# A nanobody against Achromobacter Cas2

The starting design was a 117-residue nanobody (VHH) that sat against the CRISPR-associated endonuclease Cas2 from Achromobacter, using CDR2, CDR3 and part of its framework. Nothing was measured at the bench: the structures and all effects on binding were computed.

Target sequence: MAHYFIAYDLTNASQERYQELEDLIESLGTSVHLQYSVFYLRSNMELKALRDTIGTKINKNEKLMVIDAKNCIGKGHGNDWDTLLAVWKRP

Starting nanobody: EVQLVESGGGLVQPGGSLRLSCAASGGTSSSNVMGWFRQAPGKEREFVAAIFLRFGVTAYADSVKGRFTISADNSKNTAYLQMNSLKPEDTAVYYCAKDIRPDQADWGQGTLVTVSS

Predicted starting complex, target first:
């Protein structure tokens, strides 16, 4: 299982479109919504597969980044960071 | 509790094709996600393909893209994996999963696929 961070920028997107994207990301593994457009995700899927899957919901002039992470440090996330660490440490 | 039964595995020569099936039973709660994973001897289980019915999306591991096709038949509560242009490195036990999230997945018993001359 690998550790990912997913960051995106949508343009003029409705609240419903944000919610659909968030729900898709949550379906790909165990996730934590860290910031407005940033997720932590632990998943069995490969990096390229994640980019391609999420990318089906990203329009031409919008942005998506998927990062395969070996370590991470954060500030200001409170309980969400504790949840991330708990998921990160799972076998 | 959902039970998953894989079928369609077997012995096939390189370049051949197989179609795997995964029948779900014993539950009324539907997952919008069905997936296939595989495990070769001495290796960890790896992602192969998933279908995300709610979102109209399919996903594939890079090693099988263009050769394998995942599909579903909701009337039969069944997912399929069409495997074409098979290679010896595709030899593995193939597992169906309902939901691919690590702490939520239900797994089948597996079906063996052997690609050999």
């Amino acid at each position: 299982m690998a550790h990912y961070f997913i960051a995106y920028d949508l343009t003029n997107a409705s609240q419903e479109r944000y919610q659909e994207l968030e729900d898709l990301i949550e379906s790909l593994g165990t996730s934590v919504h860290l910031q407005y457009s940033v997720f932590y995700l632990r998943s069995n899927m490969e990096l390229k597969a994640l980019r391609d899957t999420i990318g089906t919901k990203i329009n031409k002039n919008e942005k998506l980044m998927v990062i395969d992470a070996k370590n991470c440090i954060g500030k200001g996330h409170g309980n969400d960071w504790d949840t991330l660490l708990a998921v990160w440490k799972r076998p | 509790e959902v039970q998953l039964v894989e079928s369609g595995g077997g012995l096939v020569q390189p370049g051949g094709s197989l179609r795997l099936s995964c029948a779900a039973s014993g539950g009324t709660s539907s997952s919008n996600v069905m997936g296939w994973f595989r495990q070769a001897p001495g290796k960890e289980r790896e992602f192969v393909a998933a279908i995300f019915l709610r979102f109209g999306v399919t996903a594939y591991a890079d090693s099988v893209k263009g050769r394998f096709t995942i599909s579903a038949d909701n009337s039969k509560n069944t997912a399929y994996l069409q495997m074409n242009s098979l290679k010896p490195e595709d030899t593995a036990v193939y597992y169906c999963a309902k939901d691919i999230r690590p702490d939520q997945a239900d797994w089948g018993q597996g079906t063996l696929v052997t690609v050999s001359s």

Residues were numbered sequentially along each chain, without an antibody scheme. CDR2 lay across two target helices. Its F52 rested on target L28, M45 and T53, and R54 formed a salt bridge with target D23. F55 covered target E20, D23 and L24, while V57 met target T53 and T56.

In CDR3, I100 leaned on target M45, R101 and P102 gathered around target G29, and D103 paired with target R90. Framework residues F37 and F47 lay against target N44 and M45, and D62 and K65 formed salt bridges with target K48 and D52, respectively. Each variant was compared with the parent sequence, meaning the best design up to that point.

## CDR3 and the CDR2 surface along the helices

P102→I was expected to leave affinity about the same. The proline had touched target M1 and G29, whereas isoleucine kept M1 and exchanged G29 for R42. Elsewhere, binder F52 picked up target S27, and a close approach between binder E46 and target E46, both negatively charged, disappeared. These shifts brought no net advantage, and the proline stayed.

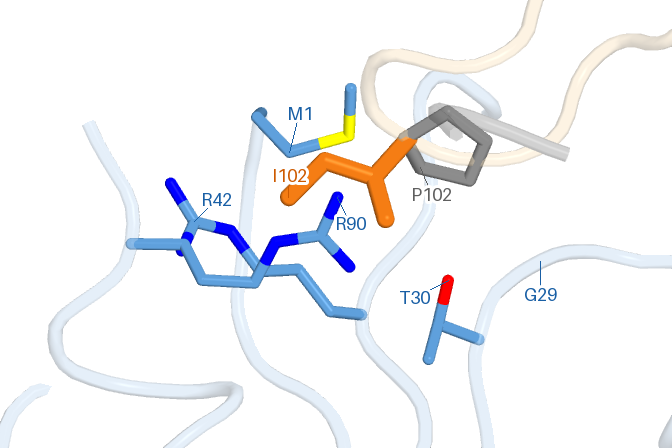
P102→I, with the old side chain in gray, the new one in orange, and target M1, G29, T30, R42 and R90 in blue. Only one of the repeated predictions is pictured each time, with dashes for its possible hydrogen bonds; the text follows the consensus of the predictions, so the two can differ.

V57→G was expected to reduce affinity sharply. Valine had rested against T53 and T56 on a target helix, and the glycine variant could not be placed reliably on the target. Glycine removes the nonpolar side chain and frees the backbone, so both lost packing and a looser CDR2 were plausible causes.

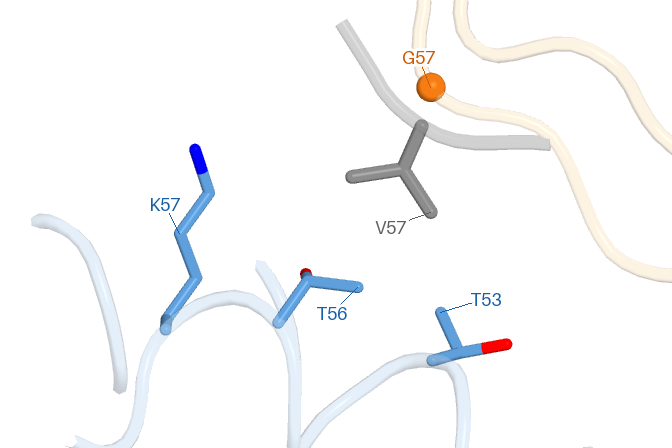
V57→G, with the variant laid onto the earlier design's pose beside target T53, T56 and K57.

With L53→E, the prediction was for enhanced affinity, and this variant became the parent sequence. Neither side chain made a lasting contact with the target. Binder F52 gained target S27 and the two E46 residues moved apart, but both changes had also accompanied P102→I without benefit. Glutamate may have suited an exposed position better than leucine, though the contacts did not settle the matter.

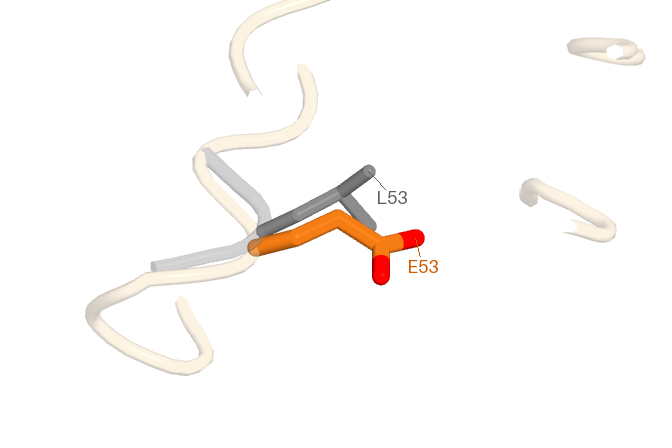
L53→E in CDR2, with no target residue near enough to be drawn.

T58→N was also expected to enhance affinity and was carried forward. Threonine had only grazed target T53, and asparagine held no persistent contact. Over in CDR3, however, I100 gained a backbone hydrogen bond with target N44. The benefit therefore seemed indirect, perhaps arising from a small change in how the nanobody settled on the target.

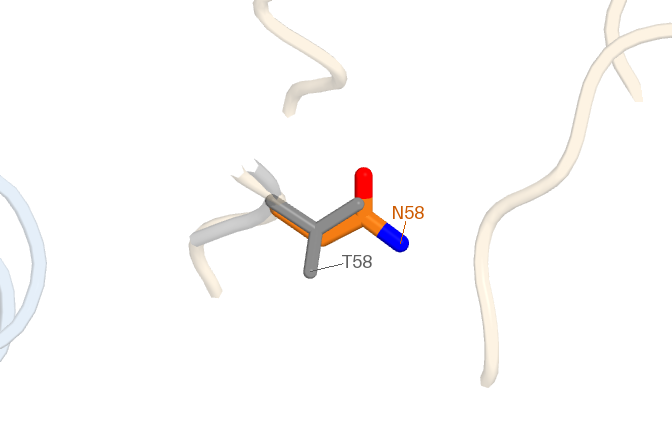
T58→N in CDR2, with no target residue within drawing distance.

## The CDR3 flank and the interface arginines

Q104→L made no appreciable difference to predicted affinity and was not kept. Neither glutamine nor leucine engaged the target in any sustained way, which fitted a CDR3 position where a nonpolar side chain found nothing on Cas2 to cover.

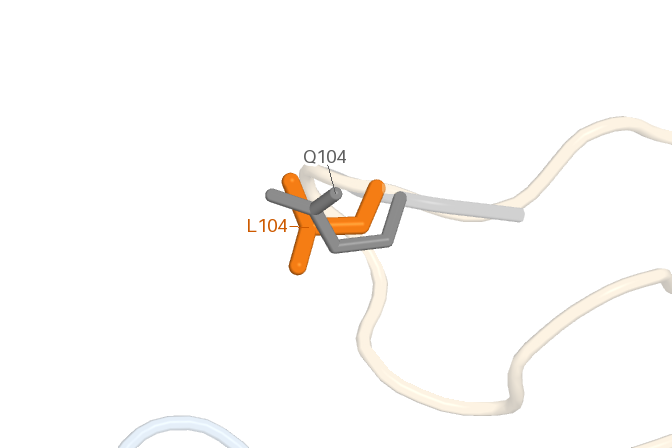
Q104→L in CDR3, with no target residue close enough to appear.

A large reduction in affinity was expected from R101→T. Arginine had lain across target S27 and G29, where a helix ends in a loop, and threonine reached only G29. The arginine had no salt bridge to lose, so its value may have come partly from the long side chain, which a short, branched residue could not imitate.

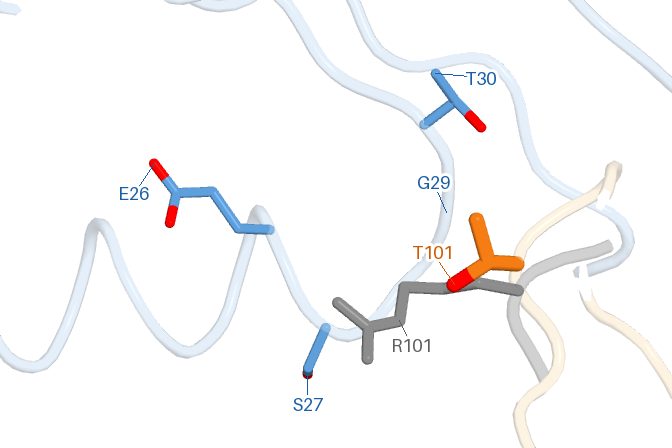
R101→T beside target E26, S27, G29 and T30.

R54→I was expected to reduce affinity. This CDR2 arginine had both pressed against target D23 and formed a salt bridge with it, while isoleucine had no stable partner. An acidic residue on a helix surface offers little to a small hydrocarbon, and the loss of reach and complementary charge probably accounted for the result.

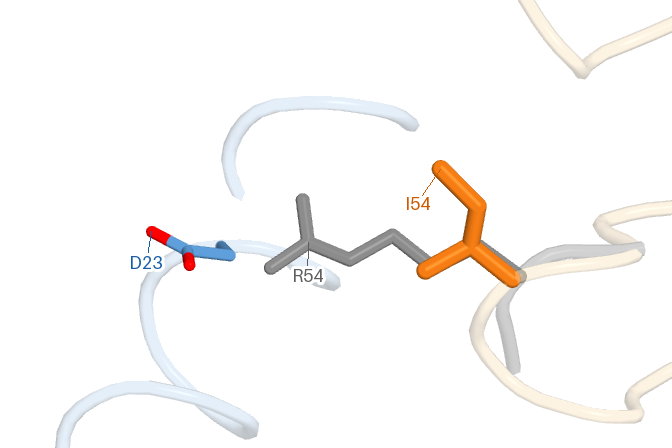
R54→I beside target D23.

R101→Y brought a steep reduction in predicted affinity. Tyrosine preserved the contacts with target S27 and G29 and even added a hydrogen bond to the backbone of target E26, so the contacts did not explain the loss. Taken with the threonine variant, this suggested that covering S27 was not enough, and that arginine's charge or flexibility mattered. Both arginines remained in the parent sequence.

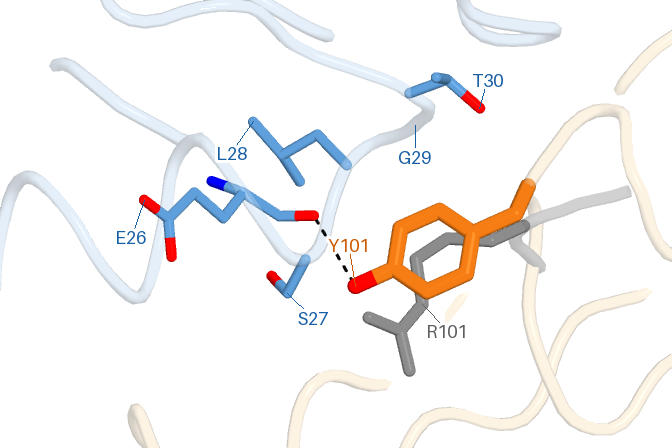
R101→Y with target E26, S27, L28, G29 and T30.

## The nonpolar patch at target L28 and M45

F52→Y was expected to reduce affinity greatly. Phenylalanine had sat on target L28 and M45, but with tyrosine no dependable arrangement of the complex emerged. The only chemical difference was a hydroxyl group, which may have lacked room or a hydrogen-bonding partner among these nonpolar side chains.

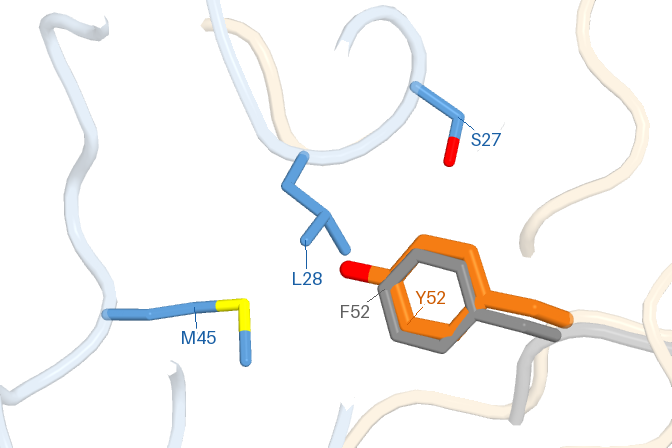
F52→Y with target S27, L28 and M45.

For F52→V, the expected reduction in affinity was large as well. Valine only brushed target L24, S27 and L28 and no longer reached M45. A new contact between binder F47 and target E46 did not compensate. Together, the two replacements suggested that this site needed a side chain both large and nonpolar, and phenylalanine was retained.

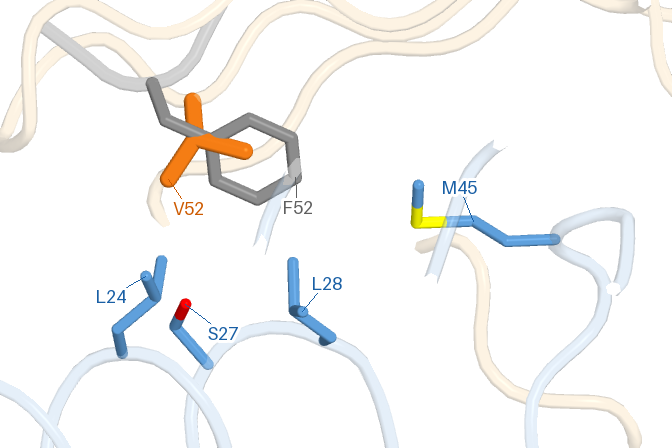
F52→V with target L24, S27, L28 and M45.

I100→L reduced the predicted affinity and was set aside. Isoleucine had touched target L28 and M45 and made the backbone hydrogen bond with N44, whereas leucine kept only M45. Since the two residues are isomers, shape was the likely cause. Branching next to the backbone may have both fitted the patch and held the loop in position for the hydrogen bond.

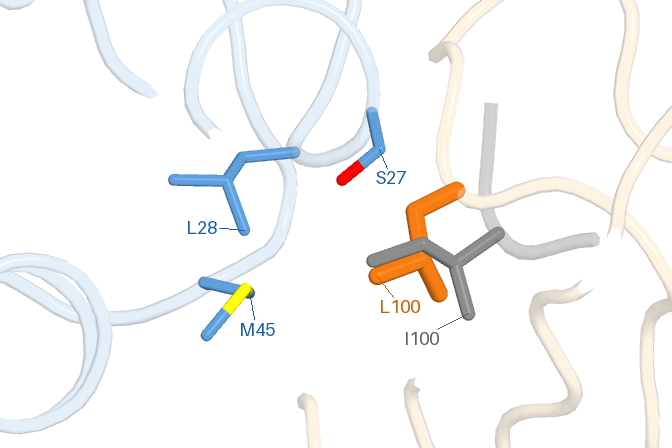
I100→L beside target S27, L28 and M45.

## The target's C-terminal end, its E20–L24 surface, and CDR1

Expected affinity was essentially unchanged by D103→E. Aspartate had formed a salt bridge with target R90, while the longer glutamate made only glancing contact with it. That the bridge could go at no evident cost suggested it contributed little, as is common for ion pairs exposed to water. The parent sequence stayed as it was.

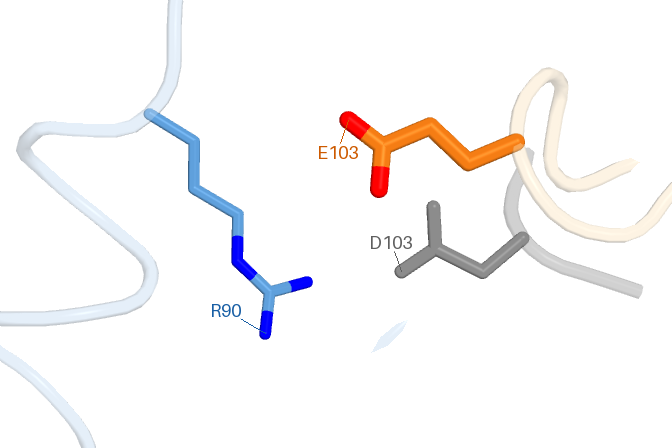
D103→E beside target R90.

F55→Y was expected to reduce affinity substantially. Like phenylalanine, tyrosine lay on target E20, D23 and L24 and kept the backbone hydrogen bond with K57. The losses appeared elsewhere: binder R54 no longer packed against target D23, and binder I100 lost its hydrogen bond with target N44. Accommodating the hydroxyl may have nudged the whole nanobody, although the local contacts gave no sign of so large a penalty.

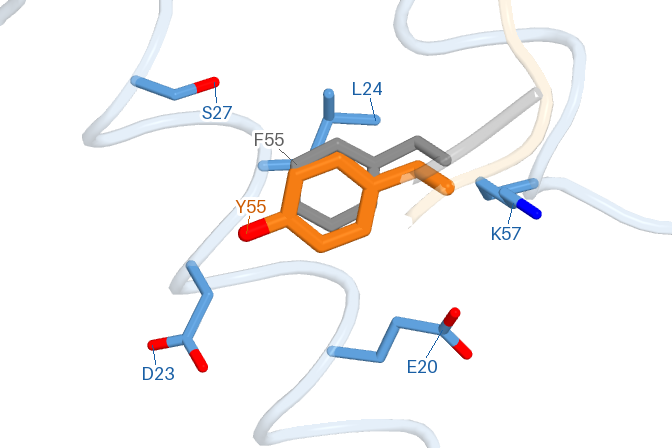
F55→Y with target E20, D23, L24, S27 and K57.

In CDR1, V33→T was expected to enhance affinity, and it joined the parent sequence. Neither residue was in regular contact with the target, so the interface offered no explanation. Threonine keeps valine's branched shape while trading a methyl for a hydroxyl, which may have suited its surroundings within the nanobody.

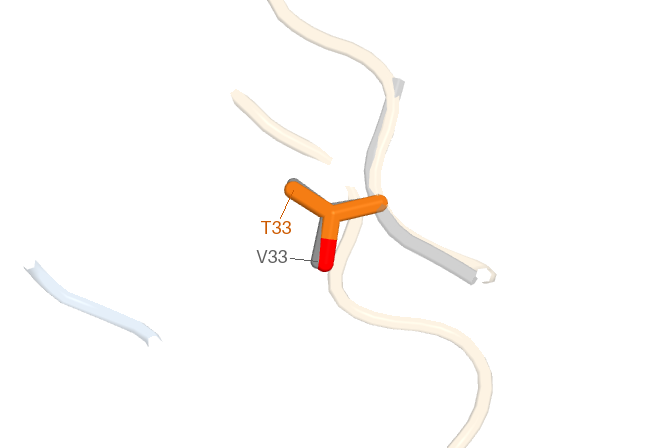
V33→T in CDR1, with no target residue near enough to be shown.

The prediction for F55→L was reduced affinity, and phenylalanine stayed. Leucine held on to target D23, L24 and the backbone hydrogen bond with K57, but fell short of E20. Binder R54 again lost its packing against target D23, and binder V57 moved from target T53 and T56 to L24. Both replacements at position 55 thus disturbed other contacts, suggesting that the plain phenyl ring helped seat CDR2 on the helices.

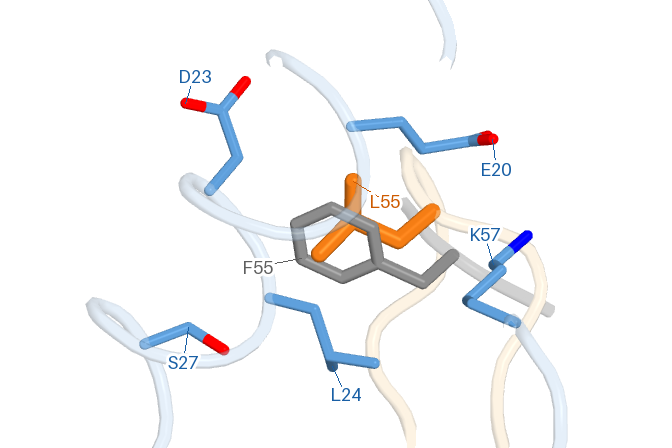
F55→L with target E20, D23, L24, S27 and K57.

## CDR3 beside target M1 and R90

D103→Y was expected to enhance affinity and gave a new parent sequence. In place of the salt bridge, tyrosine lay against target M1 and R90 and formed a hydrogen bond to the backbone of P91. Its binder neighbour P102 gained a backbone hydrogen bond with target T30, along with contacts to R42 and S43. An aromatic ring offers a broad surface to methionine and arginine, and here it appeared to draw CDR3 closer to the target's strands.

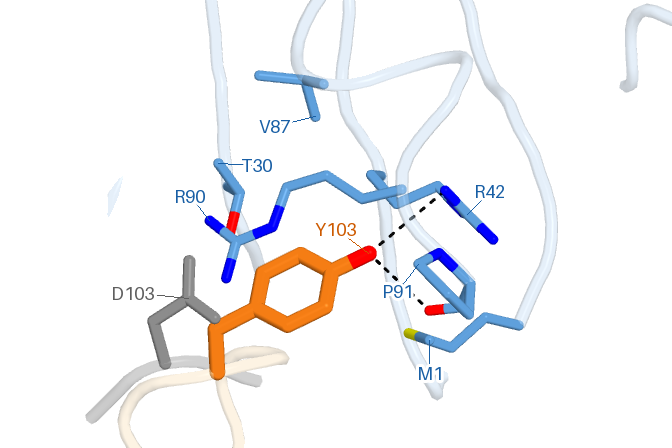
D103→Y among target M1, T30, R42, V87, R90 and P91.

Reduced affinity was expected for Y103→N. Asparagine merely skimmed target T30 and R90, giving up the ring's packing and the bond to P91. Binder P102 lost its hydrogen bond with target T30 and its contact with R42. Farther off, binder D62 lost its salt bridge with target K48 and approached the similarly charged target E46. A small polar group was apparently no substitute for tyrosine.

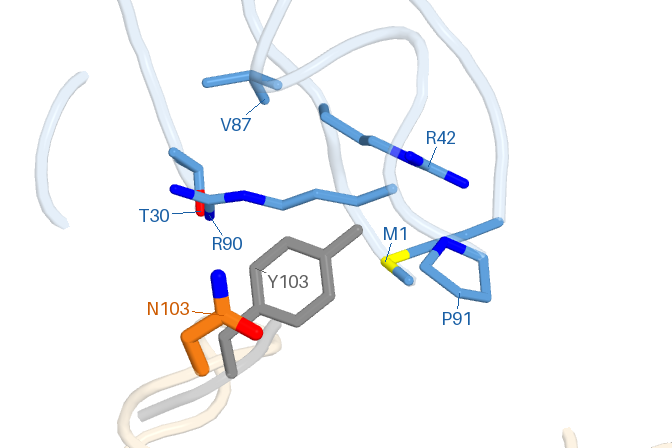
Y103→N with target M1, T30, R42, V87, R90 and P91.

Y103→M was likewise expected to reduce affinity, so tyrosine was kept. Methionine made only a marginal contact with target R90 and engaged neither M1 nor P91. Binder F52 lost target M45, and binder I100 and P102 lost their backbone hydrogen bonds with target N44 and T30. With the acidic and amide variants, this suggested that the site favored a rigid ring with a polar tip over charge, polarity or nonpolar length alone.

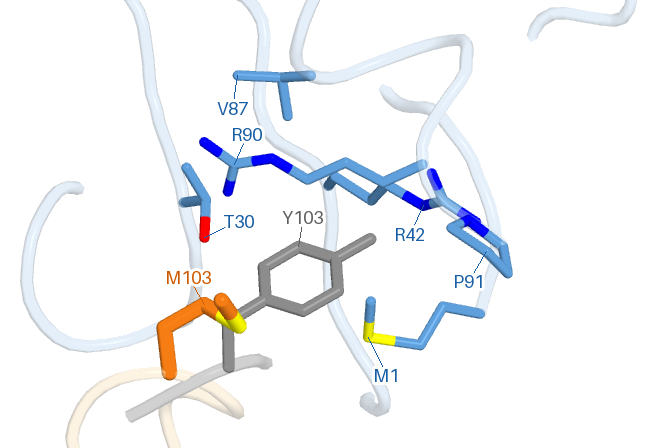
Y103→M with target M1, T30, R42, V87, R90 and P91.

## The interface as a whole

The best design carried V33→T + L53→E + T58→N + D103→Y. It was expected to have greatly enhanced affinity over the starting nanobody, and its interface was predicted with confidence.

Final nanobody: EVQLVESGGGLVQPGGSLRLSCAASGGTSSSNTMGWFRQAPGKEREFVAAIFERFGVNAYADSVKGRFTISADNSKNTAYLQMNSLKPEDTAVYYCAKDIRPYQADWGQGTLVTVSS

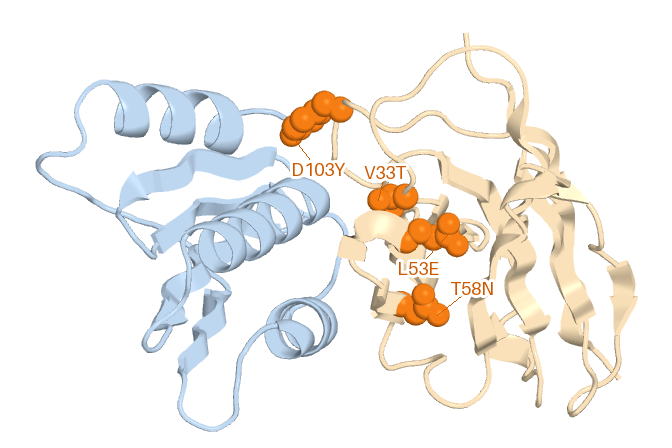
The final complex, with the target in pale blue, the binder in pale orange, and the side chains that differ from the start as orange spheres.

The predictions favored a closely fitted nonpolar core, with binder F52 and I100 on target L28 and M45, F55 on the helix bearing target L24, and V57 against target T53 and T56. Around it they favored arginine at binder position 54, opposite target D23, and at 101, over target S27 and G29. At binder position 103 they preferred tyrosine, which combined packing with a hydrogen bond to the target backbone. The framework contacts from F37, F47, D62 and K65 were still present in the final design, although those positions were never varied.

The changes to avoid, according to the predictions, were adding a hydroxyl to either CDR2 phenylalanine, shrinking or rebranching the core side chains, and giving up either arginine. Room for enhanced predicted affinity lay instead at position 103 and at binder positions 33, 53 and 58, where threonine, glutamate and asparagine were favored without making lasting contacts of their own.